# Editing a nanobody against an Actinomycetes PAS domain-containing protein

The target was a PAS domain-containing protein from an Actinomycetes bacterium.

Target sequence: MSNLATPAFLVGLDGTLVFYNEAAAELLGVGFEEAGPMAAEEWAGRFDPVGIEGEDVPLDELPLGIALIEGRPAHRALRIRAATGEVQTIEATAFPIVGHEGRSGAIAIFWSVAS

Starting nanobody, numbered sequentially along the chain: QVQLQESGGGLVMTGGSLRLSCAVSGRTDDINVVAWFRQAPGKEREFVSGMIWEGPLTYSADSVKDRFTISRDKTKNTVYLQMNSLKPEDTAVYYCAAIAVLRNPLTGRLRLQFYWGQGTQVTVSS

The two are predicted to dock like this:
């Protein structure tokens, strides 16, 4: 089985980051086992997501925000700040999670855009 | 554990069509999302199209959204990628992926598990 690592977040309905994988830990600079769950304001502040031209992006226009609020998949290219201080261009795609009583959070995956 | 097996890749002329299949087997109860990714020579893996496992909602990258359609046959647990109007820049290895939300039975904590197929080559010639 091919095992290709892709950075990924799992968030609850309030935006709390309730899990992230080791590929995402490289961007955040701390593993999930050490940091634990992270409030939306905290991970957004660390990641500092902006548009590809540096423009501000409201939280409800980010892929995770659209997935949580509008309940639909969403995709967008963004610039983020890695824990190293490096600004990277990424593509992010988010999907809502549907549980027994409706939506229960969202999954986001993202990857660097090379070239 | 989830196993994924892609098929349907091959050589096709520009403007042609191809349908990729991904047979999904094993413990599928925890799968939340299935998606297709691709990796062209010398490039990073990129998202192509994805869907919510249980629902009808799908999303495709802008570069393919009017040409590629993801779907699932629930009776066969098979995910498809219908690719139309193919272009040389679509040449890549295409990977099927499943994303599961798993709960650790000892701690109750949630995590994500990716499952990947081995890939299937698509070559679009001019």
């Amino acid at each position: 089985m091919s095992n290709l690592a892709t950075p990924a977040f799992l968030v609850g309905l309030d935006g709390t980051l309730v899990f992230y994988n080791e590929a995402a830990a490289e961007l955040l600079g701390v593993g999930f086992e050490e940091a634990g769950p992270m409030a939306a304001e905290e991970w957004a502040g660390r990641f500092d997501p902006v548009g590809i031209e540096g423009e501000d992006v409201p939280l409800d226009e980010l892929p995770l925000g659209i997935a949580l609020i509008e309940g639909r998949p969403a995709h967008r290219a963004l610039r983020i700040r890695a824990a190293t201080g490096e600004v990277q261009t990424i593509e992010a795609t988010a999907f809502p999670i549907v549980g027994h009583e409706g939506r229960s959070g969202a999954i986001a995956i993202f990857w660097s855009v090379a070239s | 554990q989830v196993q994924l097996q892609e098929s349907g890749g091959g050589l096709v002329m520009t403007g042609g069509s191809l349908r990729l299949s991904c047979a999904v087997s094993g413990r599928t109860d925890d799968i939340n999302v299935v998606a297709w990714f691709r990796q062209a020579p010398g490039k990073e893996r990129e998202f192509v199209s994805g869907m919510i496992w249980e629902g009808p909602l799908t999303y495709s990258a802008d570069s393919v959204k009017d040409r590629f359609t993801i779907s699932r046959d629930k009776t066969k647990n098979t995910v498809y990628l219908q690719m139309n109007s193919l272009k040389p820049e679509d040449t890549a290895v295409y990977y099927c992926a499943a994303i599961a939300v798993l709960r650790n039975p000892l701690t109750g904590r949630l995590r994500l598990q990716f499952y990947w197929g081995q890939g299937t080559q698509v070559t679009v010639s001019s």

Every structure and binding outcome described here was computed rather than measured.

## Design 1: Arg111Val

Arg111Val, in CDR3 of the nanobody, was predicted to be damaging. Arg111 had rested against target Phe19, and with valine the complex could not be modelled reliably. The shorter side chain may have been unable to reach the aromatic ring. The starting nanobody remained the template, the best design so far and the basis for further edits.

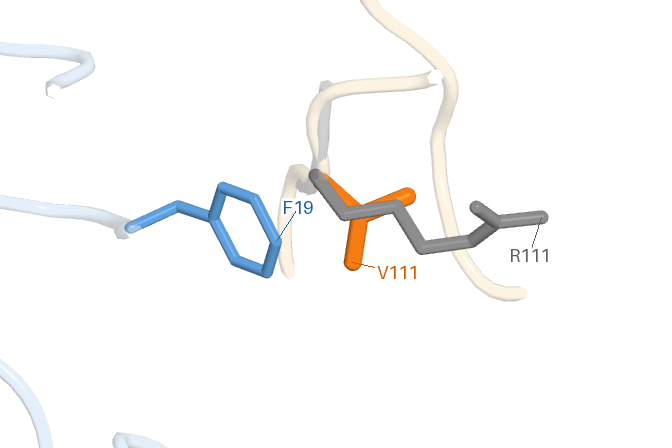
Arg111Val beside target Phe19, with the old side chain gray, the new one orange and the target residue blue. Dashes in these pictures mark polar contacts in a single prediction; the discussion ignores those that don't recur across predictions.

## Design 2: Asn32Gln and Ile52Val

Predicted affinity increased with Asn32Gln in CDR1 and Ile52Val in CDR2. Asn32 had only grazed target Ile97 and Ile107, whereas glutamine packed against Ile97 and hydrogen-bonded to the backbone of target Val98. Its extra methylene probably supplied the reach.

Val52 kept the contact with target Pro96 and added Phe95, while binder Phe47 gained target Ile109. Neither edit was tested alone, and both entered the template.

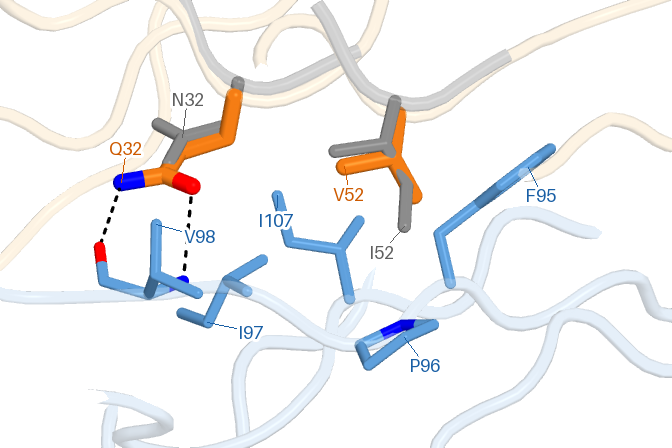
Asn32Gln and Ile52Val with target Phe95, Pro96, Ile97 and Val98.

## Design 3: Leu57Val

The CDR2 edit Leu57Val was expected to reduce affinity. Both side chains packed against target Pro73, so the contacts did not explain the difference. Leucine was retained.

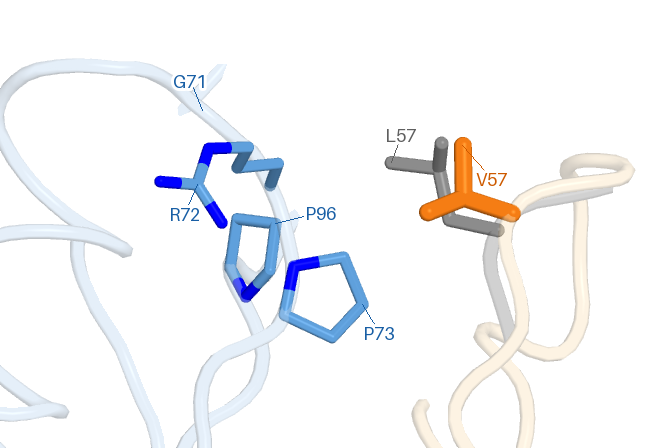
Leu57Val near target Gly71, Arg72, Pro73 and Pro96.

## Design 4: Thr58Glu and Ile99Leu

Combining Thr58Glu in CDR2 with Ile99Leu in CDR3 reduced predicted binding. Binder position 58 still only brushed target Pro73, while Leu99 packed against target Ile107, which isoleucine had scarcely reached. The added charge or altered branching may have outweighed that closer contact. Neither edit was kept.

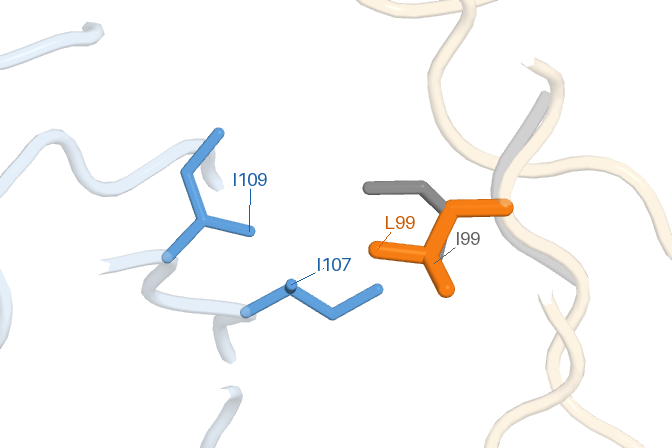
Ile99Leu beside target Ile107 and Ile109.

## Design 5: Gln32Leu and Val33Ile

Together, the CDR1 edits Gln32Leu and Val33Ile were predicted to be severely damaging. No dependable binding arrangement emerged. Leucine could not reproduce glutamine's side-chain hydrogen bond to target Val98, and isoleucine may have crowded target Phe95, where Val33 had packed. Either could have been responsible, and both were discarded.

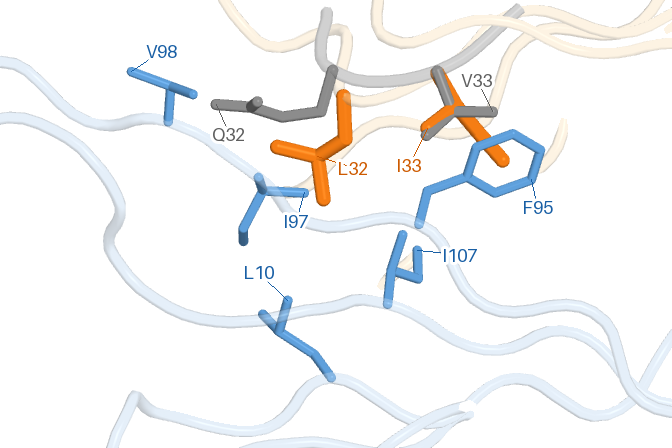
Gln32Leu and Val33Ile with target Phe95, Ile97 and Val98.

## Design 6: Leu57Ile and Leu112Phe

Predicted affinity decreased sharply with Leu57Ile in CDR2 and Leu112Phe in CDR3. Leu57 had contacted target Pro73, and Leu112 had nestled among target Ala8, Leu10, Phe19 and Ile107. A rigid ring might have overfilled that hydrophobic site, but the variant's placement was uncertain and the two effects were inseparable. The template stood.

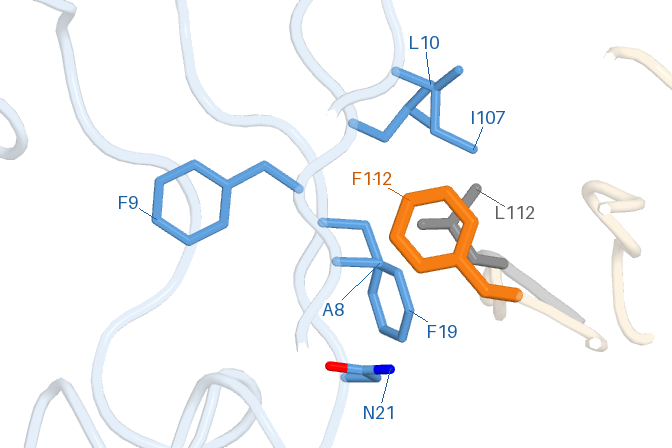
Leu112Phe among target Ala8, Leu10, Phe19 and Ile107.

## Design 7: Gly50Asp

Gly50Asp, in CDR2, was expected to reduce affinity greatly. Glycine had lightly touched target Phe95, and the variant gave no convincing complex. Aspartate probably introduced both bulk and a poorly solvated charge beside the nonpolar ring. Glycine stayed.

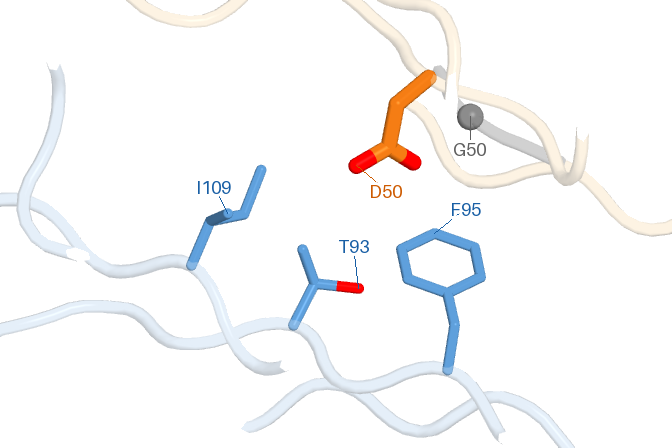
Gly50Asp near target Thr93, Phe95 and Ile109.

## Design 8: Thr58Ser and Leu106Tyr

Thr58Ser in CDR2 and Leu106Tyr in CDR3 were jointly predicted to be advantageous. Serine, like threonine, only skimmed target Pro73, and neither side chain at binder position 106 contacted the target consistently. The contacts left the gain unexplained. Both edits were carried forward.

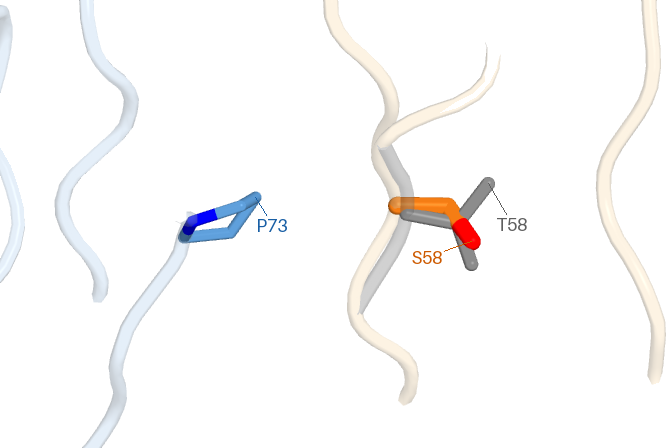
Thr58Ser beside target Pro73.

## Design 9: Val33Tyr

With Val33Tyr in CDR1, predicted binding was greatly reduced. Valine had sat against target Phe95, whereas the tyrosine variant could not be placed with confidence. This suggested limited room, consistent with the earlier design containing Ile33. The template kept valine.

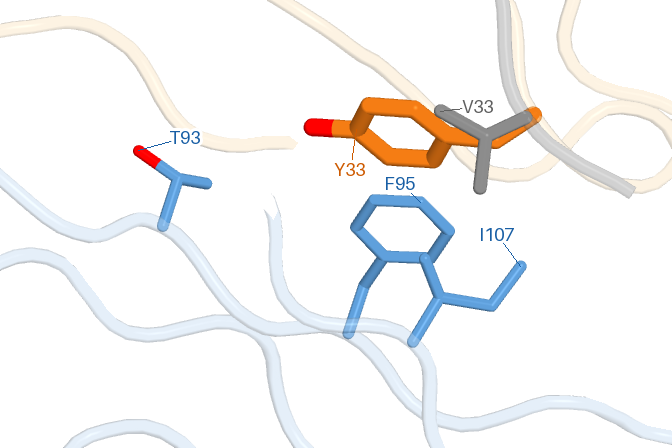
Val33Tyr with target Thr93, Phe95 and Ile107.

## Design 10: Leu57Ile and Ser58Arg

The CDR2 pair Leu57Ile and Ser58Arg caused a large decrease in predicted affinity. Leu57 had packed against target Pro73, with Ser58 at its margin, but the new contacts could not be established. Isoleucine's branching near the backbone may have fitted poorly here and in design 6, although the bulky, charged arginine was also a possible cause. Both edits were dropped.

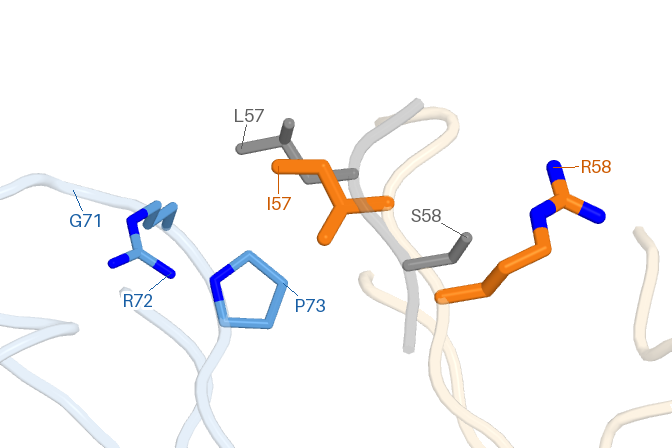
Leu57Ile and Ser58Arg beside target Gly71, Arg72 and Pro73.

## Design 11: Val101Tyr

Val101Tyr, in CDR3, was predicted to be highly damaging. Valine had leaned on target Leu10, and no reliable complex was obtained with tyrosine. The large ring probably did not fit against this strand, and the edit was not retained.

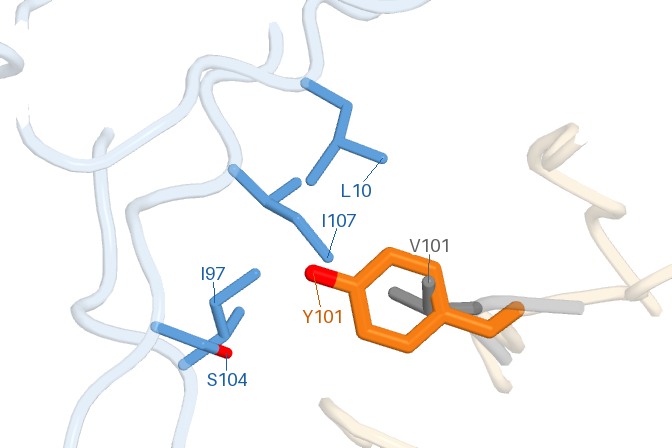
Val101Tyr among target Leu10, Ile97, Ser104 and Ile107.

## Design 12: Gln32Tyr and Gly50Val

Gln32Tyr in CDR1 with Gly50Val in CDR2 was expected to reduce affinity severely. The variant's binding geometry was uncertain. Tyrosine may have forfeited the hydrogen bond to target Val98, while valine may have crowded target Phe95. The template was unchanged.

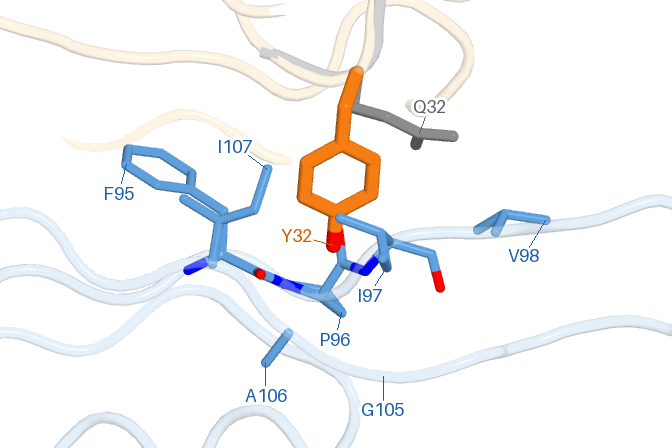
Gln32Tyr, overlaid on the earlier design's pose, near target Phe95, Ile97, Val98 and Ile107.

## Design 13: Gly50Val and Tyr59Ser

Predicted binding was much reduced by the CDR2 edits Gly50Val and Tyr59Ser. No trustworthy complex resulted. Serine removed a ring that had lain against target His75 and Thr93. Every design replacing binder Gly50 had fared badly, suggesting little space beside target Phe95, although valine was never tested alone. Neither edit was adopted.

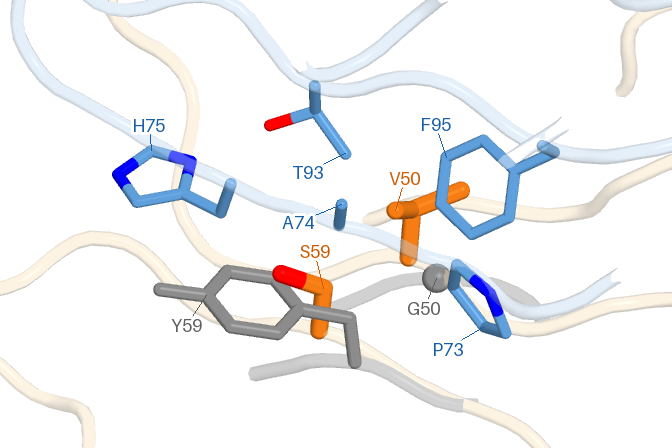
Gly50Val and Tyr59Ser with target His75, Thr93 and Phe95.

## Design 14: Tyr59Val

Tyr59Val, in CDR2, was expected to enhance affinity. Valine gave up tyrosine's contact with target Thr93, kept His75 and added Pro73, Ala74 and Phe95. Elsewhere, binder Ile99 gained packing against target Ile107, and binder Phe114 against target Ile109. A compact side chain that, unlike serine, was hydrophobic may have let the nanobody settle more closely. This design became the template.

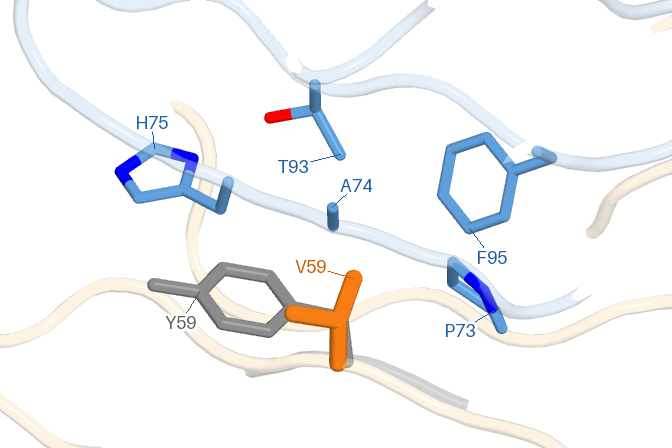
Tyr59Val among target Pro73, Ala74, His75, Thr93 and Phe95.

## Design 15: Leu57Trp and Phe114Thr

Predicted affinity decreased with Leu57Trp in CDR2 and Phe114Thr in CDR3. Leu57 had contacted target Arg72 and Pro73, but tryptophan kept only Pro73. Phe114 had covered target Thr6, Ala8 and Ile109, whereas threonine made no lasting contact. Lost packing at either position could have accounted for the decrease, and neither edit was kept.

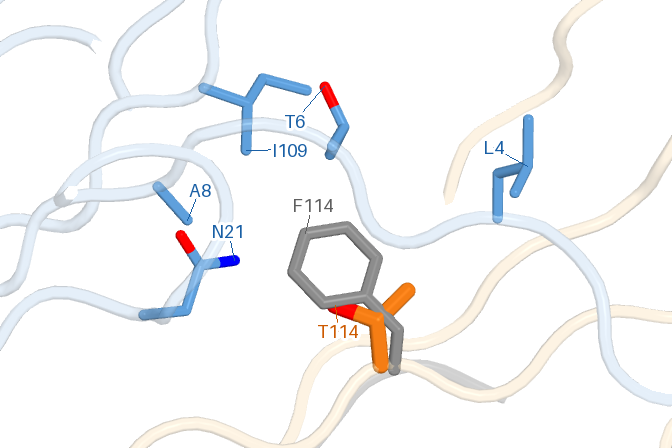
Phe114Thr near target Thr6, Ala8 and Ile109.

## Asn32Gln, Ile52Val, Thr58Ser, Tyr59Val and Leu106Tyr combined

Design 14 was the best overall, with predicted binding greatly improved over the starting nanobody.

Final sequence: QVQLQESGGGLVMTGGSLRLSCAVSGRTDDIQVVAWFRQAPGKEREFVSGMVWEGPLSVSADSVKDRFTISRDKTKNTVYLQMNSLKPEDTAVYYCAAIAVLRNPYTGRLRLQFYWGQGTQVTVSS

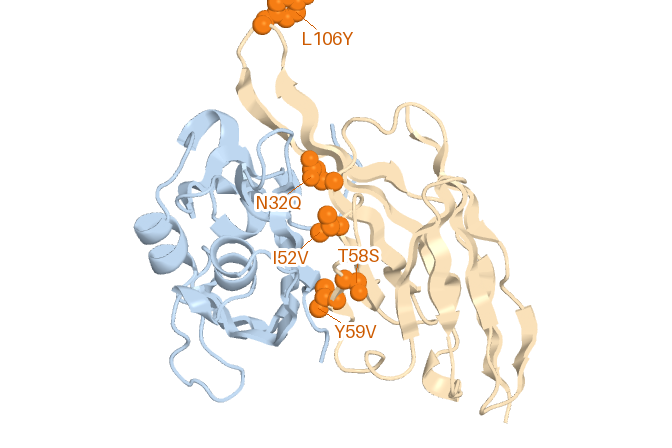
The final complex, with the target pale blue, the binder pale orange and side chains that differ from the start as orange spheres.

The predictions favored a binder that covered the target's largely hydrophobic strands with closely fitting nonpolar side chains. Binder Val33, Val52 and Val59, with framework Phe47, gathered around target Phe95 and Pro96, while binder Leu57 met the loop at target Pro73. In CDR3, Ile99, Val101, Leu110 and Leu112 covered the patch around target Leu10 and Ile107. The models also favored a long side chain at binder position 111 against target Phe19, an aromatic one at 114 against target Ile109, and glutamine at 32 to reach the backbone of target Val98, although the last two preferences rested on paired edits.

The clearest changes to avoid, according to the predictions, were tyrosine at binder positions 33 or 101, aspartate in place of Gly50, and shortening Leu57 or Arg111 to valine. Paired edits also cautioned against valine at 50 and a larger residue at 112.